Biochemist: How does a binder cover exposed hydrophobic side chains on a β-sheet while satisfying the charges around them? That is the problem posed by this amino acid-binding protein from the PVC group.

The target: MNNIRQLSVFLENRPGHLGQVCRALAGAGINIVTMTLADTTEFGIIRLIIREWREAKDILERAGFTVKATDVLAIEVADEPGGLEAVLRTAAGAGLSVEYMYAFARGTGNKAMIVICFDDPAAAAAALRTAGAGVISAEEFYSEKQK

The starting 94-residue minibinder: SRRARLLEELLEILIAVRARLSDPRYARIAELAIAAVERLIREAEEGIDDPETRRSARQTIQQIKEFVDLAADEIPEDKKERLRRVLEELRRAS

Predicted complex (target, then binder):
């Protein structure tokens, strides 16, 4: 399996809930690779990328949080004008819809890492790989030592 | 307007779904989703359409879609189909 698992944690809009999620994971020694928050007045969703996602999901559920695992794609794009646009154009040509996306820096190099949730993650992975897009496997994504 | 009708339909379905949910955590999220749709209806009725309000509305619709997927096994198939259709139409109408 090459897709990344994202955890989506549903939160009421109350102070301290994000901190509670972070503390529960830290207490178990679990590192969060990246995180983003999508919130509104009434409630929010924390999106977490974690190597130990099965253990993390169990921990958060036991702590009382409502958690869903979702397949997402990690895509490496050139940090140049049009890099992301080319990926999106390929996906649109294959009839795929982007539900949401978020970026995070990988540290070094002239490449950006984009996490994208598609309506059909398996079809998206296949179409993008066939088109030569830089879809990153879960194994490669979580590697700490890259050349 | 078409958007206002879709929001009213979404609200109606969410209320019906809430009444059938057995998991208290899903029921609570459904209550929050209902409150969020009521806010969107009020904003539409008041003519509030600034860019931040539009962004918040789109985010709310996406969050409700994610909730429907989370609770899918507890939602009757006919209501689930209606929810997904209305949510997708709202996304496209944004």
């Amino acid at each position: 399996m090459n897709n990344i698992r994202q955890l989506s944690v549903f939160l009421e809009n109350r102070p301290g809930h994000l901190g509670q999620v972070c503390r529960a994971l830290a207490g178990a020694g679990i590192n969060i690779v990246t995180m983003t928050l999508a919130d509104t007045t009434e409630f929010g969703i924390i999106r977490l990328i974690i190597r130990e996602w099965r253990e993390a999901k169990d921990i958060l559920e036991r702590a009382g949080f409502t958690v869903k695992a979702t397949d997402v794609l990690a895509i490496e794009v050139a940090d140049e004008p049009g890099g992301l646009e080319a990926v999106l154009r390929t996906a649109a040509g294959a009839g795929l819809s982007v539900e949401y996306m978020y970026a995070f820096a990988r540290g070094t190099g002239n490449k950006a890492m984009i996490v994208i949730c598609f309506d059909d993650p398996a079809a998206a992975a296949a179409a993008l790989r066939t088109a030569g897009a830089g879809v990153i496997s879960a194994e490669e994504f979580y590697s700490e030592k890259q050349k | 307007s078409r958007r206002a009708r879709l929001l009213e339909e979404l609200l109606e379905i969410l209320i019906a779904v809430r009444a059938r949910l057995s998991d208290p955590r899903y029921a609570r999220i459904a209550e929050l989703a209902i409150a969020a749709v009521e806010r969107l209806i009020r904003e539409a009725e008041e003519g509030i359409d600034d860019p931040e309000t539009r962004r918040s509305a789109r985010q709310t619709i996406q969050q409700i879609k994610e909730f429907v997927d989370l609770a899918a096994d507890e939602i009757p198939e006919d209501k689930k189909e209606r929810l997904r259709r209305v949510l997708e139409e709202l996304r496209r109408a944004s």

Structural biologist: Binder helices 2 and 3 face the target's Phe10, Phe43 and Ile45, bordered by its Glu12, Glu42, Arg47 and Glu99. All structures and binding effects here are computed, not measured.

Biochemist: Does mutating the binder with T60F and D69N lose or gain affinity?

Structural biologist: It loses predicted affinity. These helix 3 positions initially graze the target. Phe60 now meets target Thr40 and Phe43, and Asn69 makes a backbone hydrogen bond with target Lys68, but binder Gln63 loses its hydrogen bond to the Phe43 backbone.

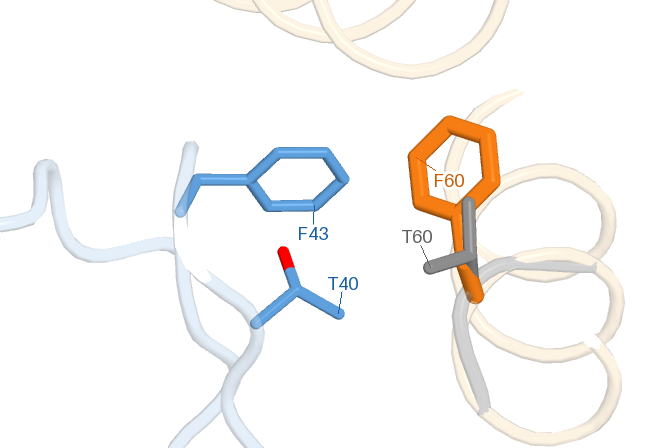
T60F beside target Thr40 and Phe43, with the old side chain gray, the new one orange and target residues blue. Only one of the repeated predictions is pictured each time, with dashes for its possible hydrogen bonds; some don't hold up in repeat predictions, and the text doesn't count them.

Biochemist: Do R25K and A36V cost us any binding?

Structural biologist: Yes, modelled binding falls. On helix 2, Arg25 skims target Glu61 and Gly64 through Thr66, while Lys25 brushes only Thr66. Val36 adds target Phe43 to alanine's contact with Glu42, and binder Gln63 again loses its Phe43 bond.

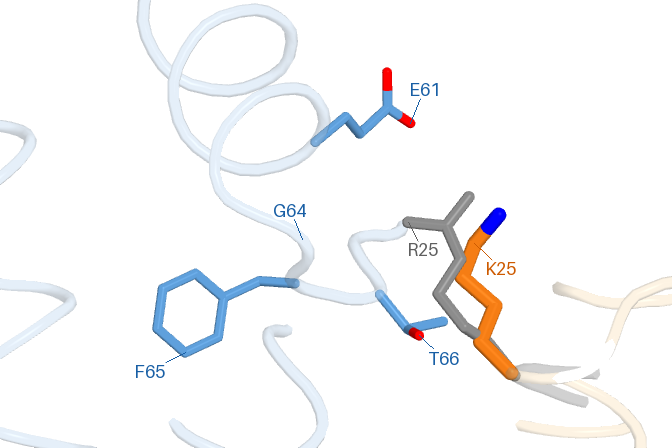
R25K with target Glu61, Gly64, Phe65 and Thr66.

Biochemist: Is A36T alone better, worse or the same?

Structural biologist: Worse, by prediction. Thr36 adds a hydrogen bond to target Glu42, yet that same Gln63 bond disappears. A branched side chain may crowd this target loop where alanine fits.

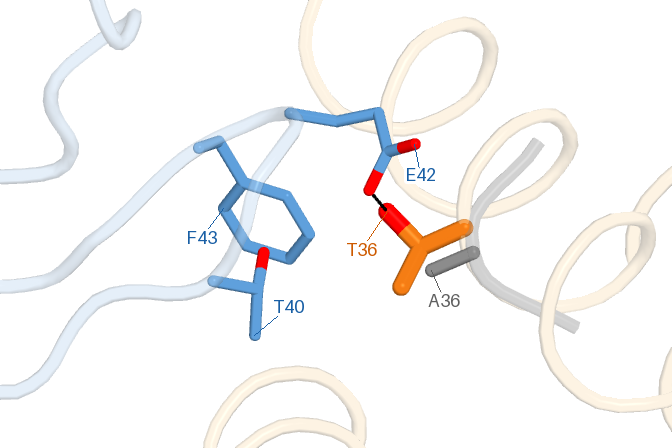
A36T with target Thr40, Glu42 and Phe43.

Biochemist: Would R28E mature affinity?

Structural biologist: No, it sharply erodes predicted affinity. Arg28 on helix 2 forms a salt bridge with target Glu12. With Glu28 the binder sits differently, pairing it with target Arg47. Repulsion from Glu12 probably disfavors the original arrangement.

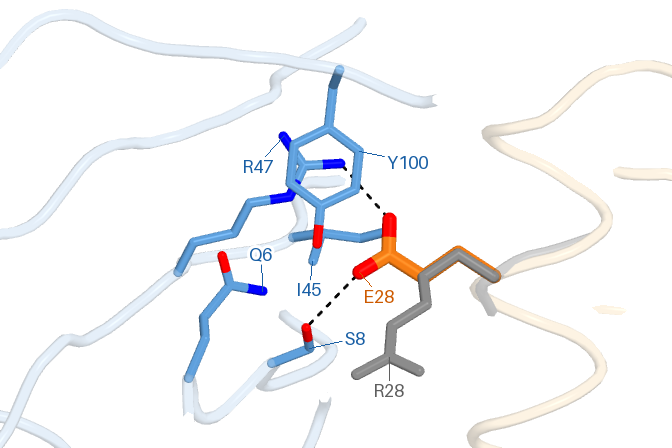
R28E, with the old binder overlaid on the new pose, near target Gln6, Ser8, Ile45, Arg47 and Tyr100.

Biochemist: Do L32Y and E66Y lose or gain affinity?

Structural biologist: They lose a great deal in the model. On helix 2, Tyr32 keeps leucine's contacts with target Glu12 and Phe43 and adds Glu42. On helix 3, Tyr66 bonds to target Tyr100, abandoning glutamate's contacts with Phe10 and Ile45 and its salt bridge to Arg47. Losing that charge pair may contribute.

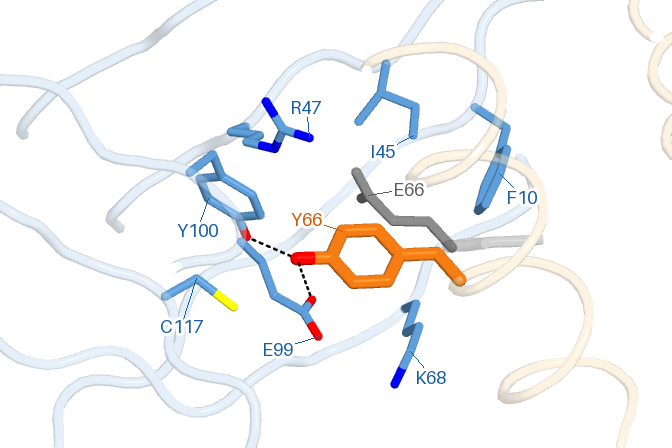
E66Y with target residues including Phe10, Ile45, Arg47 and Tyr100.

Biochemist: Is there a cost to A57L with Q59L?

Structural biologist: No, predicted binding roughly holds, and the start remains the current lead. On helix 3, position 57 makes no lasting contact either way. Leu59 keeps target Thr40 but gives up glutamine's contact with Ala38 and bond to the Asp39 backbone, suggesting these are dispensable.

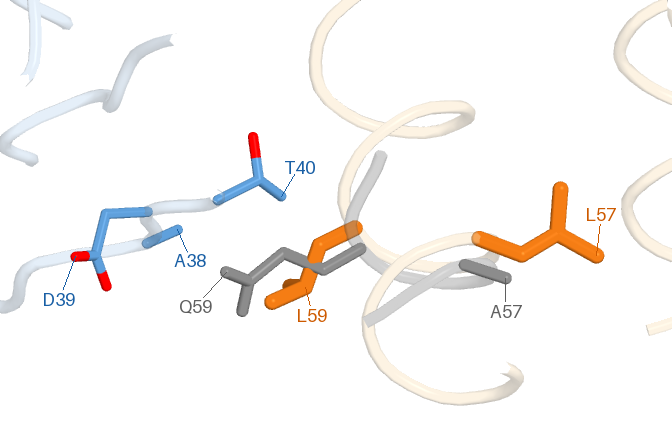
Q59L and A57L with target Ala38, Asp39 and Thr40.

Biochemist: How does the L32M, L70Q variant compare?

Structural biologist: It is predicted to bind worse. Met32 additionally reaches target Glu42, while Gln70 on helix 3 retains target Phe10 and Lys68 but loses Thr66. An amide may suit that aromatic ring less than leucine does, though either mutation could be responsible.

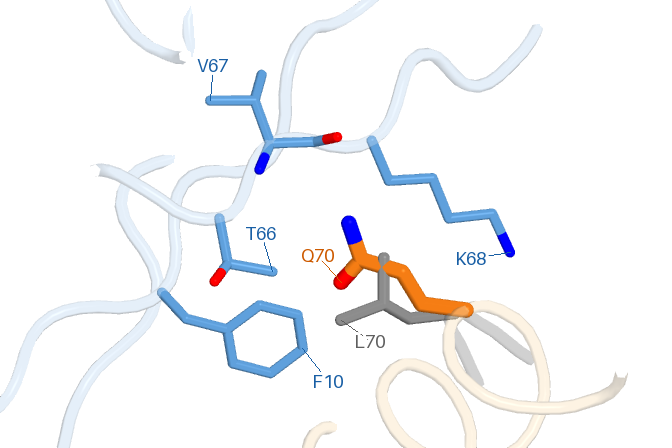
L70Q with target Phe10, Thr66, Val67 and Lys68.

Biochemist: Are L32H and R39V affinity-maturing?

Structural biologist: No, computed affinity drops steeply. His32 gains a hydrogen bond to the target's Glu42 backbone, but Val39 on helix 2 cannot replace arginine's salt bridge to that residue. Binder Gln63 also loses its Phe43 bond.

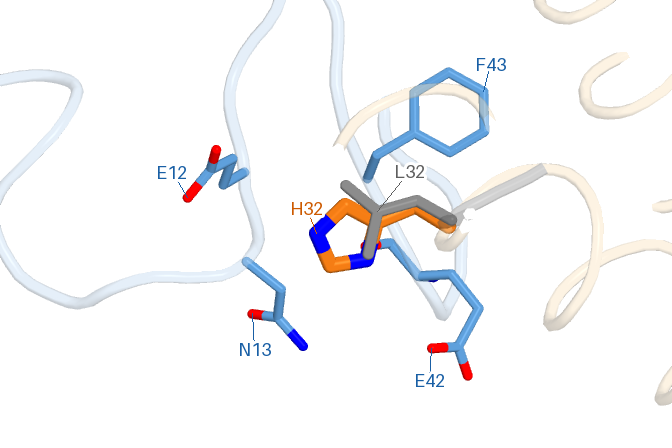
L32H with target Glu12, Asn13, Glu42 and Phe43.

Biochemist: Does S56L gain or lose?

Structural biologist: Neither, in the prediction, so it isn't kept. Ser56 on helix 3 just reaches target Thr40, and leucine only grazes Asp39 and Thr40, apparently burying too little to matter.

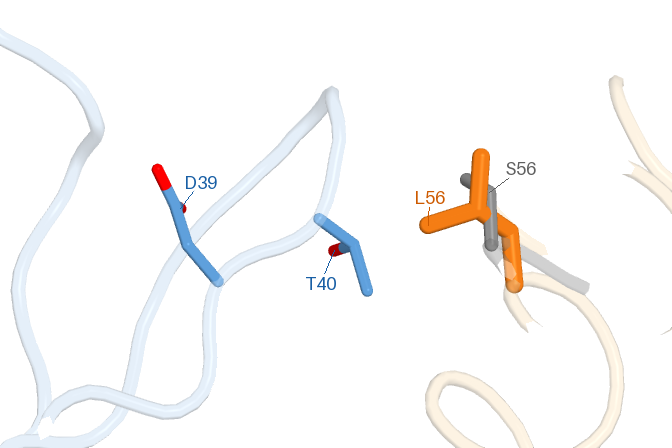
S56L with target Asp39 and Thr40.

Biochemist: Do E8R and T60S cost anything?

Structural biologist: No, predicted binding improves, making this variant the current lead. Position 8 on helix 1 has no persistent target contact before or after. Ser60 lightly touches target Glu42 as well as Thr40, and binder Gln63 settles against Thr40. Removing a methyl group may make room, but the contacts don't clearly explain the gain.

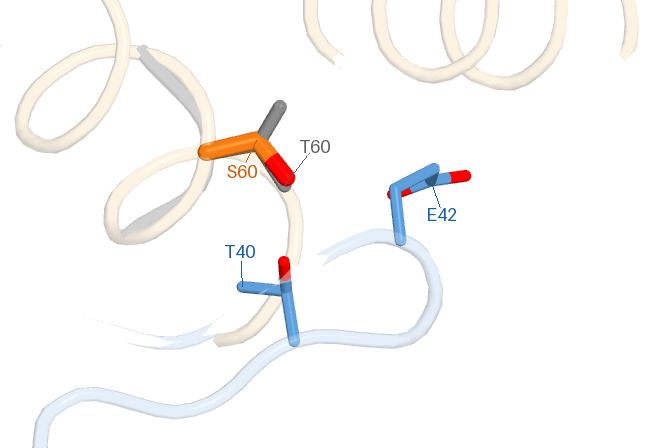
T60S with target Thr40 and Glu42.

Biochemist: Is Q59W with S60Q better than that lead, worse or the same?

Structural biologist: Worse, as modelled. Trp59 keeps target Ala38 but trades Asp39 and Thr40 for Tyr100. Gln60 hydrogen-bonds to target Thr40, while binder Gln63 loses its bonds to Thr40 and Phe43. The glutamines may compete for this loop.

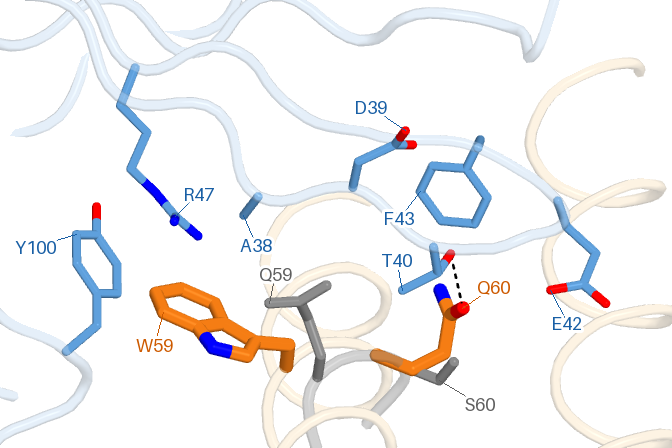
Q59W and S60Q with target residues including Ala38, Thr40, Phe43 and Tyr100.

Biochemist: Would I29V with E66R mature affinity?

Structural biologist: No, expected affinity is far lower. The binder cannot be placed reliably, so its new contacts are unknown. In the current lead, Ile29 on helix 2 covers target Phe10 and Thr66, and Glu66 pairs with target Arg47. Valine could cover less, and arginine could repel Arg47.

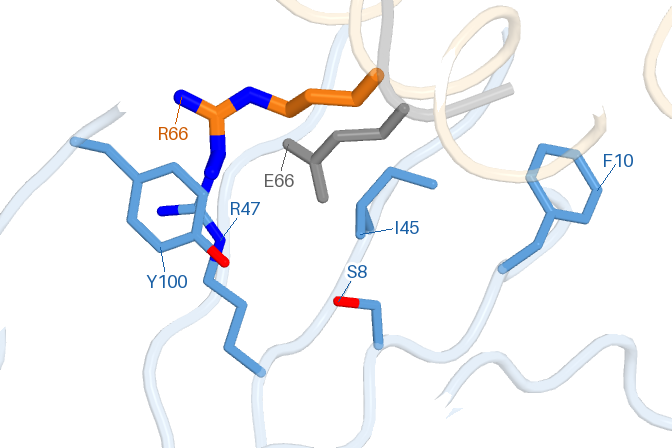
E66R with target Ser8, Phe10, Ile45, Arg47 and Tyr100.

Biochemist: Does A33F lose or gain affinity?

Structural biologist: It gains predicted affinity and joins the current lead. Ala33 on helix 2 scarcely reaches target Phe43, whereas phenylalanine rests against it. Binder Ile29 shifts from target Phe10 to Phe43, and binder Gln59 loses its Asp39 bond. Burying aromatic surface plausibly outweighs the losses.

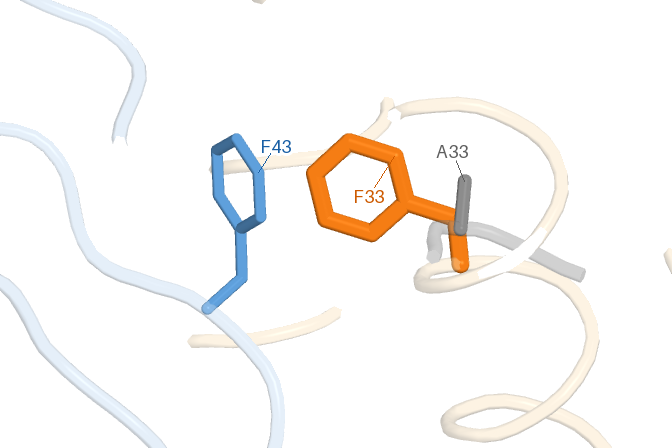
A33F with target Phe43.

Biochemist: Does Q59D cost us binding?

Structural biologist: Yes, by prediction. Gln59 lies against target Ala38 and Thr40, but the shorter aspartate only skims Asp39 and Thr40. It sacrifices packing and may be repelled by Asp39.

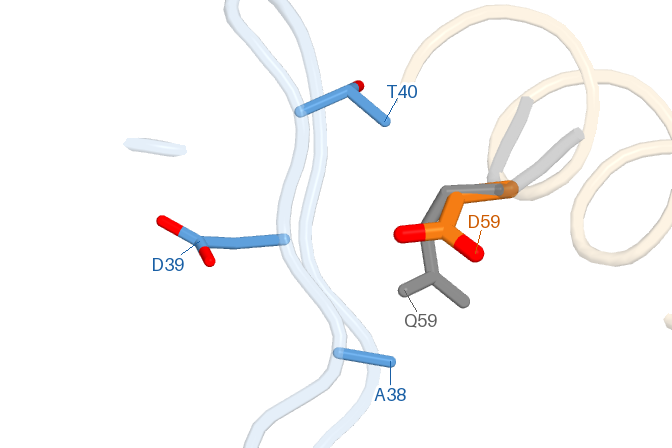
Q59D with target Ala38, Asp39 and Thr40.

Biochemist: And A36H with S56F: better, worse or the same?

Structural biologist: Far worse in predicted binding. His36 reaches target Thr40 and hydrogen-bonds to Glu42, while Phe56 stays peripheral. Binder Gln59 loses its packing and Gln63 its Phe43 bond, again suggesting crowding at position 36.

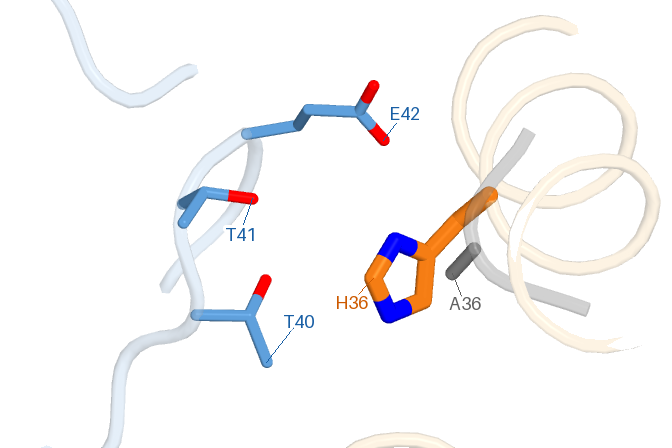
A36H with target Thr40, Thr41 and Glu42.

Biochemist: Would Q59I with Q63T count as affinity maturation?

Structural biologist: Yes, computed affinity rises, and both are kept. Ile59 adds target Asp39 to its Ala38 and Thr40 contacts. Thr63 gives up glutamine's bonds to the target backbone at Ala38 and Phe43, but adds Phe10 to its packing against Phe43 and Ile45. Elsewhere, binder Ile29 returns to Phe10, and binder Arg25 bonds to the target's Glu61 backbone. Nonpolar fit may repay the lost bonds, though neither mutation can be credited alone.

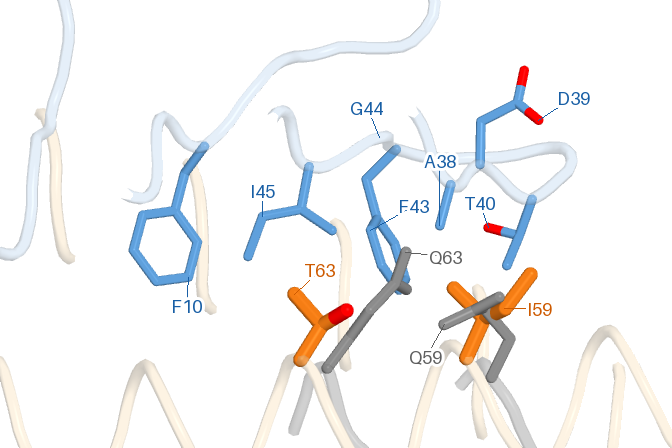
Q63T and Q59I with target residues including Phe10, Ala38, Asp39, Thr40, Phe43 and Ile45.

Biochemist: Which design is best overall?

Structural biologist: That variant, carrying E8R, A33F, Q59I, T60S and Q63T. It is predicted to bind far better than the start, with a confidently modelled interface.

Its sequence: SRRARLLRELLEILIAVRARLSDPRYARIAELFIAAVERLIREAEEGIDDPETRRSARISIQTIKEFVDLAADEIPEDKKERLRRVLEELRRAS

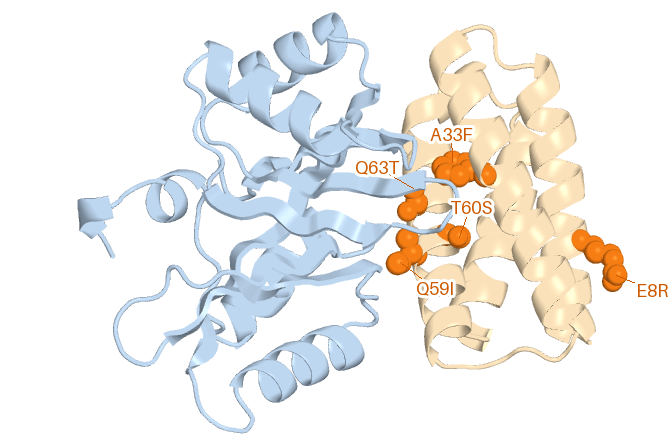
The final complex, with the target pale blue, the binder pale orange and side chains that differ from the start as orange spheres.

Biochemist: So what does this target want from a binder?

Structural biologist: The predictions favor covering its Phe10, Phe43 and Ile45 with largely nonpolar surface, here from binder Ile29, Leu32, Phe33, Thr63, Phe67 and Leu70. The aromatic ring at 33 is the clearest individual gain. Around that patch they favor complementary charges: binder Arg28, Arg39, Lys65 and Glu66 opposite target Glu12, Glu42, Glu99 and Arg47, respectively.

Beside the target's Thr40 loop, they favor small residues at binder positions 36 and 60, and accept glutamine or an aliphatic side chain at 59. They argue against aspartate at 59 and charge reversal at 28 and, from paired mutations only, against replacing Leu32 or Glu66. An added hydrogen bond is not enough to improve predicted binding, especially when it comes at the expense of neighboring contacts.